Scientist: The target is a VOC family protein from Streptococcus, possibly just one domain of it: MKLNVQLKFSGNAEEAFLFYKDIFKTDLSPIYRYKDMAAMGMDNIPQNIGNYVANIMLSIGESKIIGYDAMEQDFKRSVNQDTLIHITPDSKEEAKRIFDALSDNGKVINPINQTPFGYYGSLIDKYGVGWEVLIEIV

The starting design is a 90-residue minibinder: GDDDDEEEAEENERIMLRIFRLFGELKELRKAAKKGELSEEEVLEEALEIEEEFLELMHALKAPNAGKVKEKVAEALAKEMEALAEALAQ

In silico complex, binder last:
């Protein structure tokens, strides 16, 4: 059994995943697009979304985040503070680098700092995705 | 009726998104195999699990053009499995 995070976007999944790729220093999967789905015989793929992402993946350690763009034209990504992607970098230096990069043009919920339960911060990034960075006290 | 057709189309869209995720997983598995990050046995075991999921998803496809879509998916899957086998032979 595996647990992965799947993220739905409003046409900017590729931009978001390029942003994450640079931050996490990892590789993207091949990008599958809606035009590829149409080429397999799927009816009613709107031509204007042909280049939108049907599937993209990024590894973060042993976990994955999975992205795609909504097919529905009126989809709006909600800003959700009730679900955060929890990550544990290898060092405080890496935790601060990643936190600062993810928070660029986003919203800091809790500034990254030393707390009684560890080095901790939380944020909403510029794509509306929530993150929580923690290194527990040893 | 029209509502039933719309529900089937939406379900097929969700199924195809899952199928495309599995194609992505196969390509990542092939990269891992080329890098020597997994043994031949581990690669083959994971590939069989992915193939089983493909078969379940293809069986779930409904509506008028499902036969054509299944045929295209099956062709793409066979191509990816062949590429994986070639990577293991390297």
């Amino acid at each position: 059994m595996k647990l992965n995070v799947q993220l739905k976007f409003s046409g900017n999944a590729e931009e978001a995943f390029l942003f994450y790729k640079d931050i996490f220093k990892t590789d993207l999967s091949p990008i599958y697009r809606y035009k590829d789905m149409a080429a397999m015989g799927m009816d009613n793929i709107p031509q204007n979304i042909g280049n939108y992402v049907a599937n993209i993946m990024l590894s973060i350690g042993e976990s994955k985040i999975i992205g795609y763009d909504a097919m529905e034209q009126d989809f709006k990504r909600s800003v959700n503070q009730d679900t955060l992607i929890h990550i544990t970098p290898d060092s405080k230096e890496e935790a601060k680098r990643i936190f600062d990069a993810l928070s660029d043009n986003g919203k800091v919920i809790n500034p990254i700092n030393q707390t009684p339960f560890g080095y901790y911060g939380s944020l909403i990034d510029k794509y509306g995705v929530g993150w929580e960075v923690l290194i527990e006290i040893v | 009726g029209d509502d039933d057709d719309e529900e089937e189309a939406e379900e097929n869209e969700r199924i195809m998104l899952r199928i495309f995720r599995l194609f992505g997983e196969l390509k990542e598995l092939r990269k891992a195999a080329k890098k020597g990050e997994l043994s031949e046995e581990e690669v083959l075991e994971e590939a069989l699990e992915i193939e089983e999921e493909f078969l379940e998803l293809m069986h779930a496809l409904k509506a008028p053009n499902a036969g054509k879509v299944k045929e295209k998916v099956a062709e793409a899957l066979a191509k990816e499995m062949e590429a994986l086998a070639e990577a293991l032979a390297q």

Where does it sit?

Colleague: Its first helix lies across the target's strand residues M57, I66 and Y68, helical residues Y34, M37 and M40, and loop residues including P30, Y32, M42 and M71. A binder loop and the third helix meet the target around M40 to D43. All structures and outcomes here are computed predictions, untested by experiment.

Scientist: With that as the working design, what does M16->F do? The binder's methionine rests against target M37, M40 and M42.

Colleague: It ranks worse. Phenylalanine keeps M37 and M42 but loses M40, although binder E13 picks up target M42 and binder R21 picks up target N55. A flexible chain probably fits among these methionines more easily than a rigid ring.

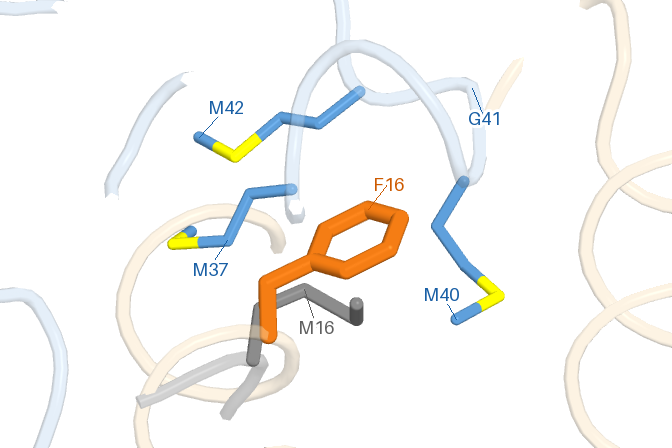
M16->F beside target M37, M40, G41 and M42, with the old side chain gray, the new one orange and target residues blue. Dashes in these pictures mark polar contacts in a single prediction; the discussion ignores those that don't recur across predictions.

Scientist: And K72->M, in the third helix? That lysine leans on target M40.

Colleague: The variant ranks far worse, with no reliable placement on the target. Methionine could make a similar nonpolar contact, so the lysine's charged tip may matter, but the contacts don't establish that.

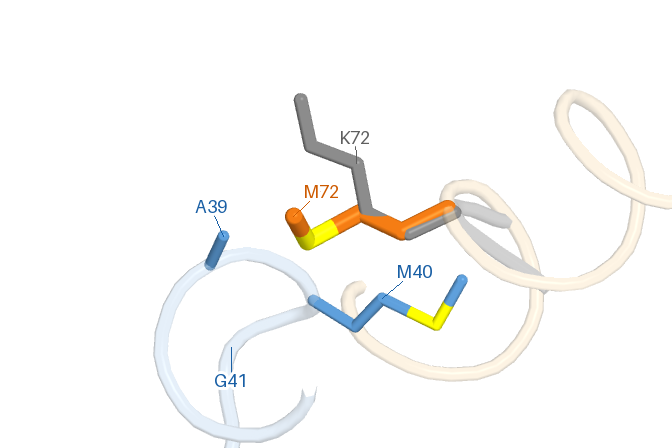
K72->M laid onto the earlier design's pose, near target A39, M40 and G41.

Scientist: What about R21->P/F23->L/K68->M? Binder R21 touches target I66, F23 touches Y32 and M40, and K68 grazes M40.

Colleague: Far worse, and the binding arrangement becomes uncertain. Proline is a suspect, since it lacks the backbone NH a helix needs for hydrogen bonding, but the substitutions aren't separated here.

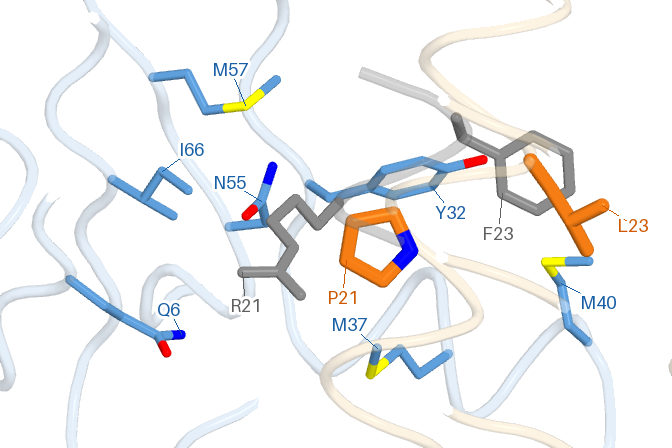
R21->P and F23->L with target Q6, Y32, M37, M40, N55, M57 and I66.

Scientist: Suppose that arginine against target I66 changes alone, as R21->K?

Colleague: That ranks worse. The lysine lies against target M57 instead of I66. Positive charge is preserved, so the loss may come from how the side chain fits along the strands.

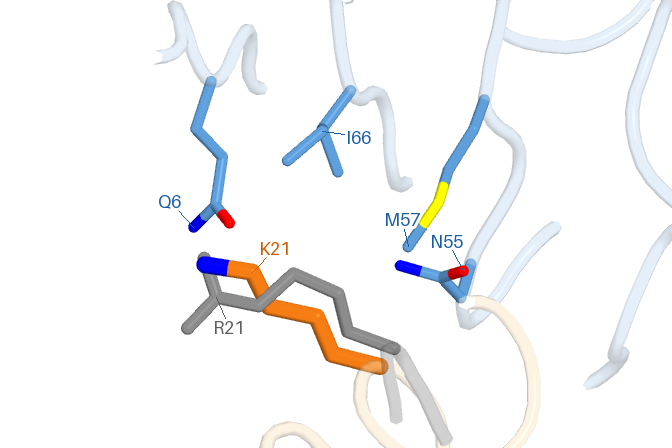
R21->K near target Q6, N55, M57 and I66.

Scientist: Binder G24 only brushes target Y32, N55 and M57. How does G24->L fare?

Colleague: It falls far below the working design, and no dependable pose emerges. Glycine's lack of a side chain may let the helix approach closely, leaving too little room for leucine.

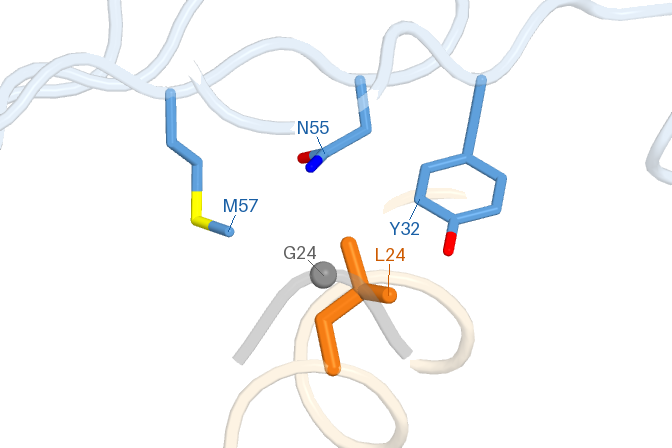
G24->L facing target Y32, N55 and M57.

Scientist: Consider the charge reversals R21->E/K31->E/E46->K. Binder R21 contacts target I66, K31 hydrogen-bonds to the backbone of target L28, and E46 forms a salt bridge with target K2.

Colleague: Together they rank far worse, leaving the complex poorly defined. Lysine at 46 could repel target K2, and glutamate at 31 cannot donate the original hydrogen bond, but no single substitution can be blamed.

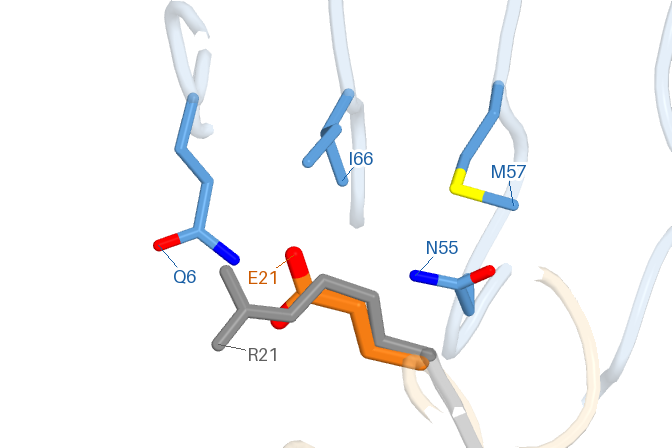
R21->E with target Q6, N55, M57 and I66.

Scientist: Binder E13 lies against target M71. What happens with E13->D?

Colleague: The ranking is far worse, and the binder has no trustworthy position. Aspartate offers less nonpolar chain and holds its charge closer to the backbone, which may suit this methionine-rich patch poorly.

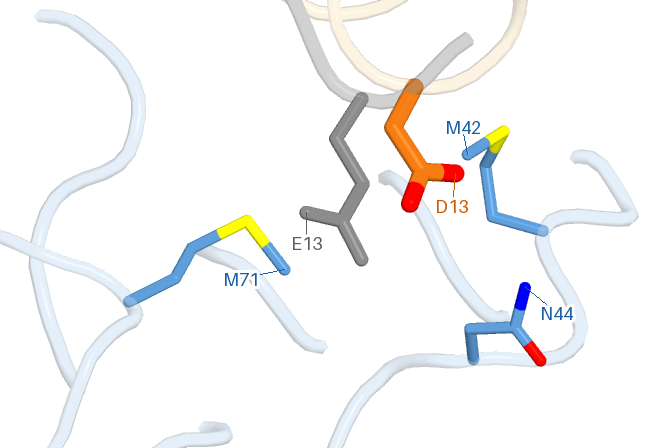
E13->D near target M42, N44 and M71.

Scientist: And E13->V, replacing the same glutamate beside target M71?

Colleague: This ranks better and becomes the working design. Valine keeps M71 and adds target M37, while binder F23 loses target M40. Both valine and aspartate are short, so their contrast suggests the patch favors a nonpolar surface.

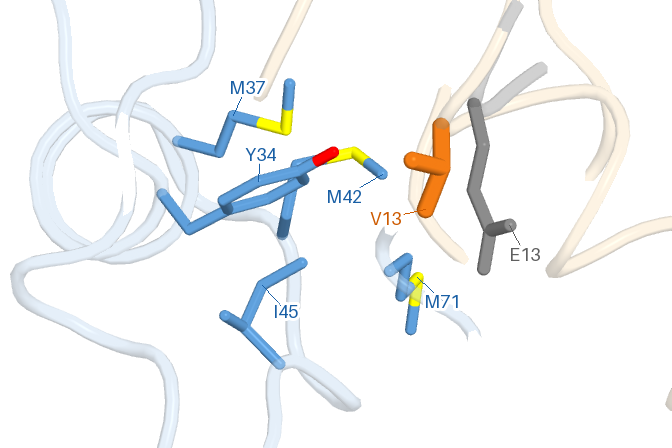
V13 from E13->V, among target Y34, M37, M42, I45 and M71.

Scientist: Binder L17 nestles against target Y34, M37, A54 and Y68. What does L17->R give?

Colleague: A better ranking, so it is carried forward with V13. Arginine hydrogen-bonds to Y34 and still touches M37, A54 and Y68, while binder R21 gains target N55 and M57. Its long stem plausibly does leucine's job while its tip finds a polar partner.

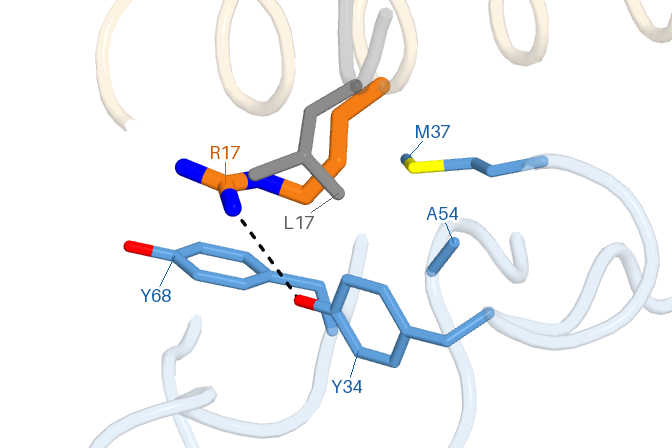
L17->R with target Y34, M37, A54 and Y68.

Scientist: How about E6->A/F23->L/K27->A? Binder E6 has no lasting contact, F23 now touches target Y32, and K27 touches target P30.

Colleague: The set ranks better, and all three join the working design. L23 retains Y32, A27 retains P30, and A6 stays off the interface. Binder E28 gains contact with target S29, while binder K72 loses a hydrogen bond to the backbone of target A39. Smaller side chains may let the helix settle more comfortably, though the credit can't be divided. Evidently F23->L is tolerable in this setting.

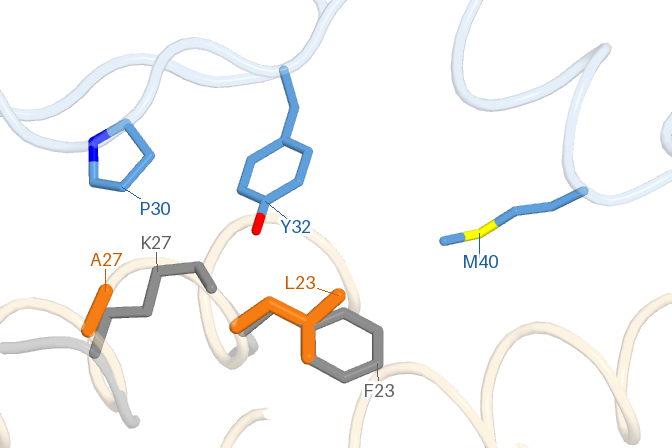
F23->L and K27->A beside target P30, Y32 and M40.

Scientist: Binder K35 makes glancing contact with target D27. Does K35->R change anything?

Colleague: The ranking stays about level, and the lysine remains. Arginine makes no persistent contact, suggesting this position is too peripheral to matter much.

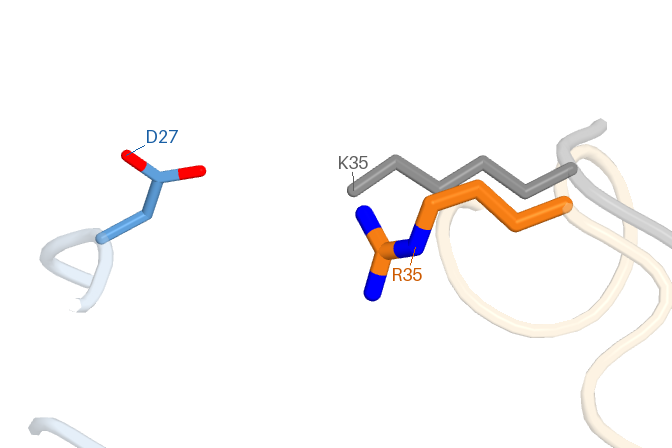
K35->R near target D27.

Scientist: Take A9->L/N12->S/F20->A. Binder A9 has no regular partner, N12 skims target M42, and F20 contacts target Y32, D36, M37, M40 and A54.

Colleague: That combination ranks far worse. L9 reaches target N44 and M71, S12 meets M42, and binder R21 hydrogen-bonds to target Q6. But A20 retains only Y32, and binder E28 loses target S29. Removing the central ring probably leaves a cavity, although F20->A isn't isolated.

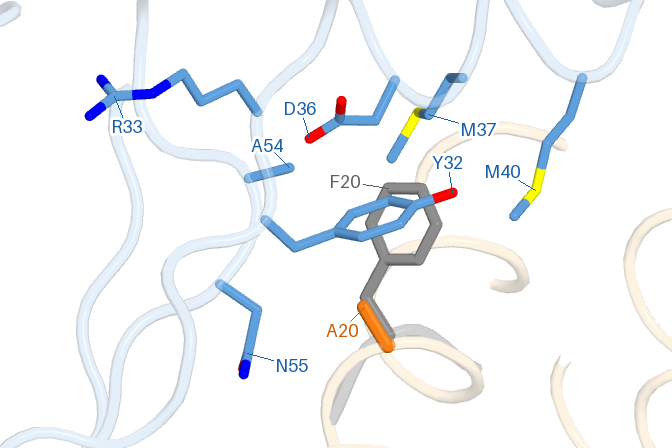
F20->A amid target Y32, R33, D36, M37, M40, A54 and N55.

Scientist: What of K68->N, where the binder's lysine just grazes target M40?

Colleague: It ranks much the same and isn't adopted. Asparagine lightly touches target M40 and G41, so either side chain seems to contribute little.

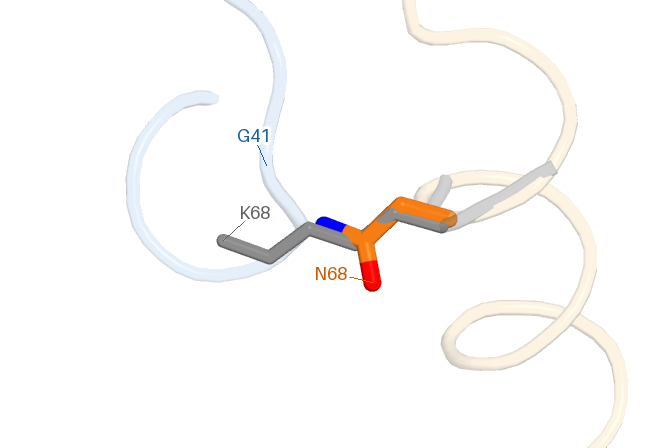
K68->N near target G41.

Scientist: Binder G24 now sits in faint contact with target P30, Y32 and M57. What about G24->I?

Colleague: Far worse than the working design. Isoleucine presses against target S29, Y32 and M57, but binder E25 loses M57, A27 loses P30 and E28 loses S29. The added bulk appears to prop this part of the helix away from the target.

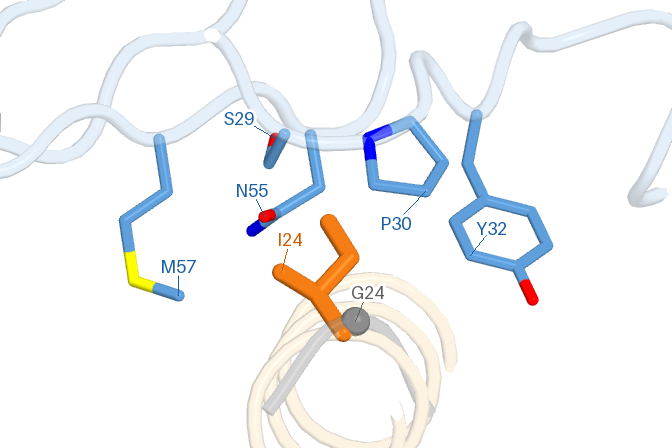
G24->I with target S29, P30, Y32, N55 and M57.

Scientist: And A9->W, at a binder position without a stable target contact?

Colleague: There is no real change in rank, so alanine stays. Tryptophan hydrogen-bonds to the backbone of target D43 and rests on N44 and M71. These contacts don't explain why it brings no benefit.

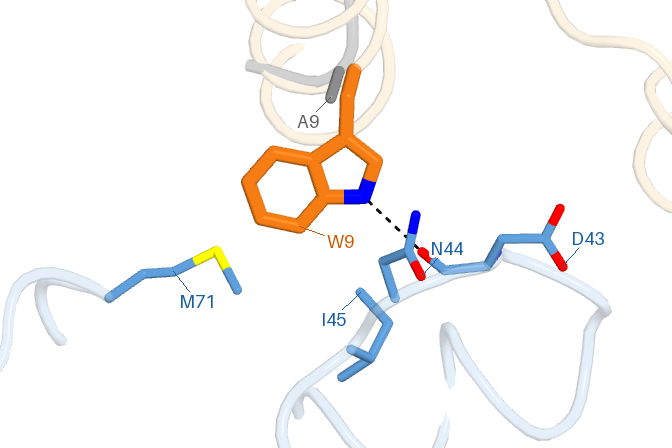
A9->W beside target D43, N44, I45 and M71.

Scientist: How does L38->V/S39->T/A74->S do? The first two are in a binder loop, the other is in the third helix, and none keeps contact with the target.

Colleague: It roughly ties the working design and is left out. The new residues also stay clear of the target, which probably explains the indifference.

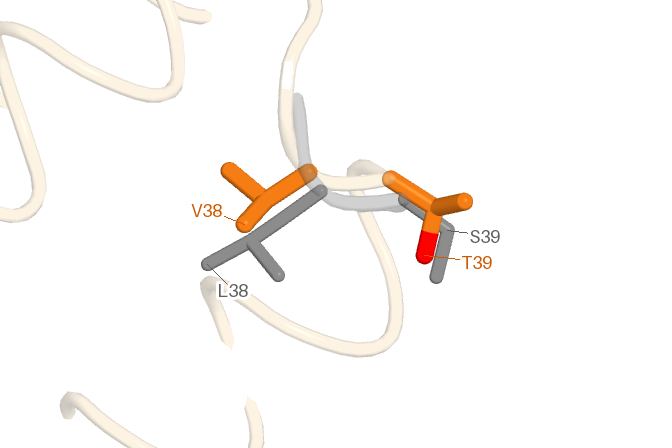
L38->V and S39->T, with no target residue close enough to draw.

Scientist: Binder K31 now forms a salt bridge with target D27. What follows from K31->G?

Colleague: About the same ranking, and lysine is retained. Glycine has no steady contact, so the bridge seems dispensable. Salt bridges at an interface's edge often add little because water competes for both charges.

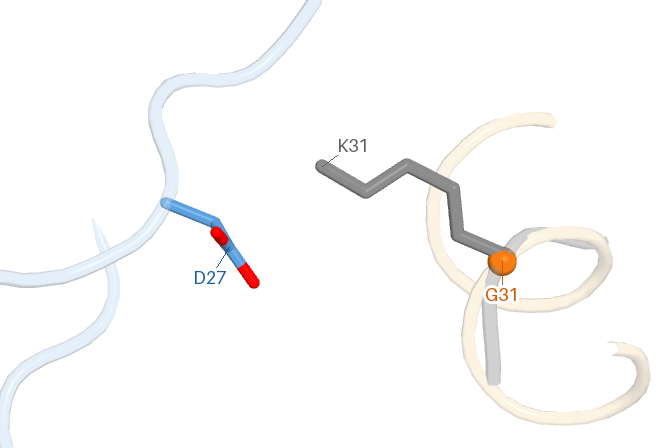
K31->G near target D27.

Scientist: What about G24->K, replacing the glycine that brushes target P30, Y32 and M57?

Colleague: It ranks far worse. Lysine hydrogen-bonds to target S29 and N55 and to the backbone of P30 and N55, and lies against Y32 and M57. Binder F20 also gains N55. Yet binder E25, A27 and E28 lose their contacts, just as with isoleucine. Taken with leucine, this suggests space is the limit, whatever the side chain's chemistry.

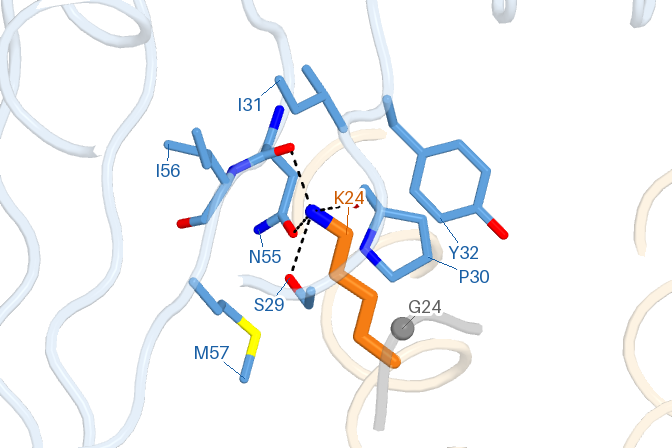
G24->K among target S29, P30, I31, Y32, N55, I56 and M57.

Scientist: Binder R21 now spans target N55, M57 and I66. How does R21->Q compare?

Colleague: The two rank about equally, so arginine stays. Glutamine keeps N55 and I66 while losing M57. Positive charge therefore seems unnecessary here. Lysine lost I66 and ranked worse, hinting that this contact matters, though that was in an earlier working design.

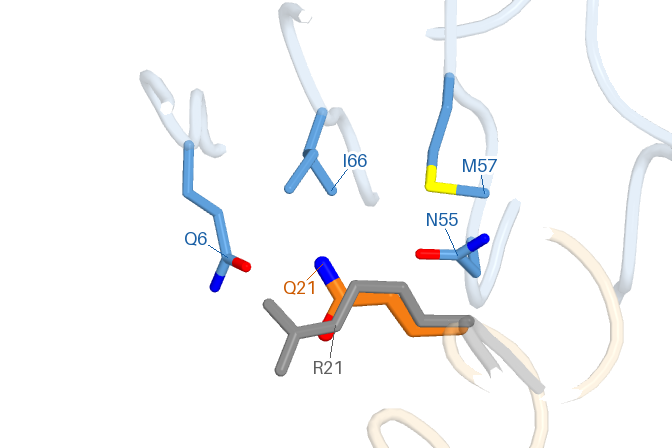
R21->Q with target Q6, N55, M57 and I66.

Scientist: Which design comes out best overall?

Colleague: The one carrying E6->A/E13->V/L17->R/F23->L/K27->A. It ranks far better than the start, and its interface is predicted with confidence. Its sequence is: GDDDDAEEAEENVRIMRRIFRLLGELAELRKAAKKGELSEEEVLEEALEIEEEFLELMHALKAPNAGKVKEKVAEALAKEMEALAEALAQ

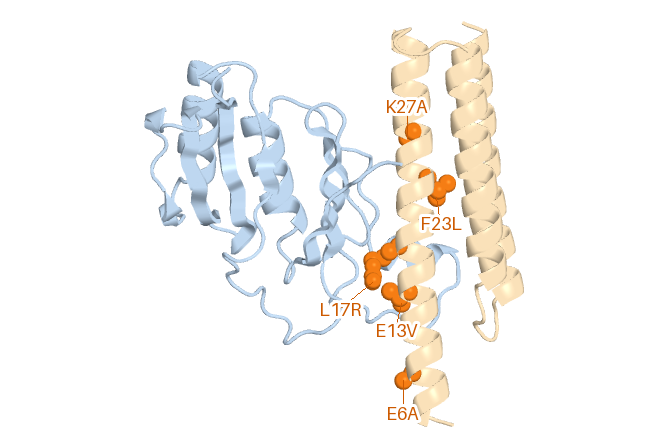
The whole final complex, with the target pale blue, the binder pale orange and side chains that differ from the start as orange spheres.

Scientist: So what does this target want from a binder?

Colleague: The predictions favor a closely seated helix that covers the target's methionines and tyrosines. On the binder, that means nonpolar valine at 13 against target M37 and M71, and flexible methionine at 16 against M37 and M42. Arginine at 17 lays its long chain against target M37, A54 and Y68, though its hydrogen bond to Y34 isn't a steady feature of the final model. Phenylalanine at 20 covers target Y32, D36, M37, M40 and A54, and arginine or glutamine at 21 reaches N55 and I66.

Farther along, they favor glycine at binder position 24, apparently letting binder E25, A27 and E28 reach target M57, P30 and S29, with E28 also forming a salt bridge to target K64. Leucine at 23 and alanine at 27 are favored as part of a set. Binder N65, V69 and K72 cover target M40 to M42, and lysine is strongly preferred to methionine at 72.

They argue against bulk at 24, aspartate at 13, phenylalanine at 16 and lysine at 21. With less certainty, they also disfavor shrinking F20, putting proline in the helix, or reversing the charges at 21, 31 and 46 together. Extra contacts at the rim bring little predicted benefit, and contacts that displace their neighbors can cost a great deal.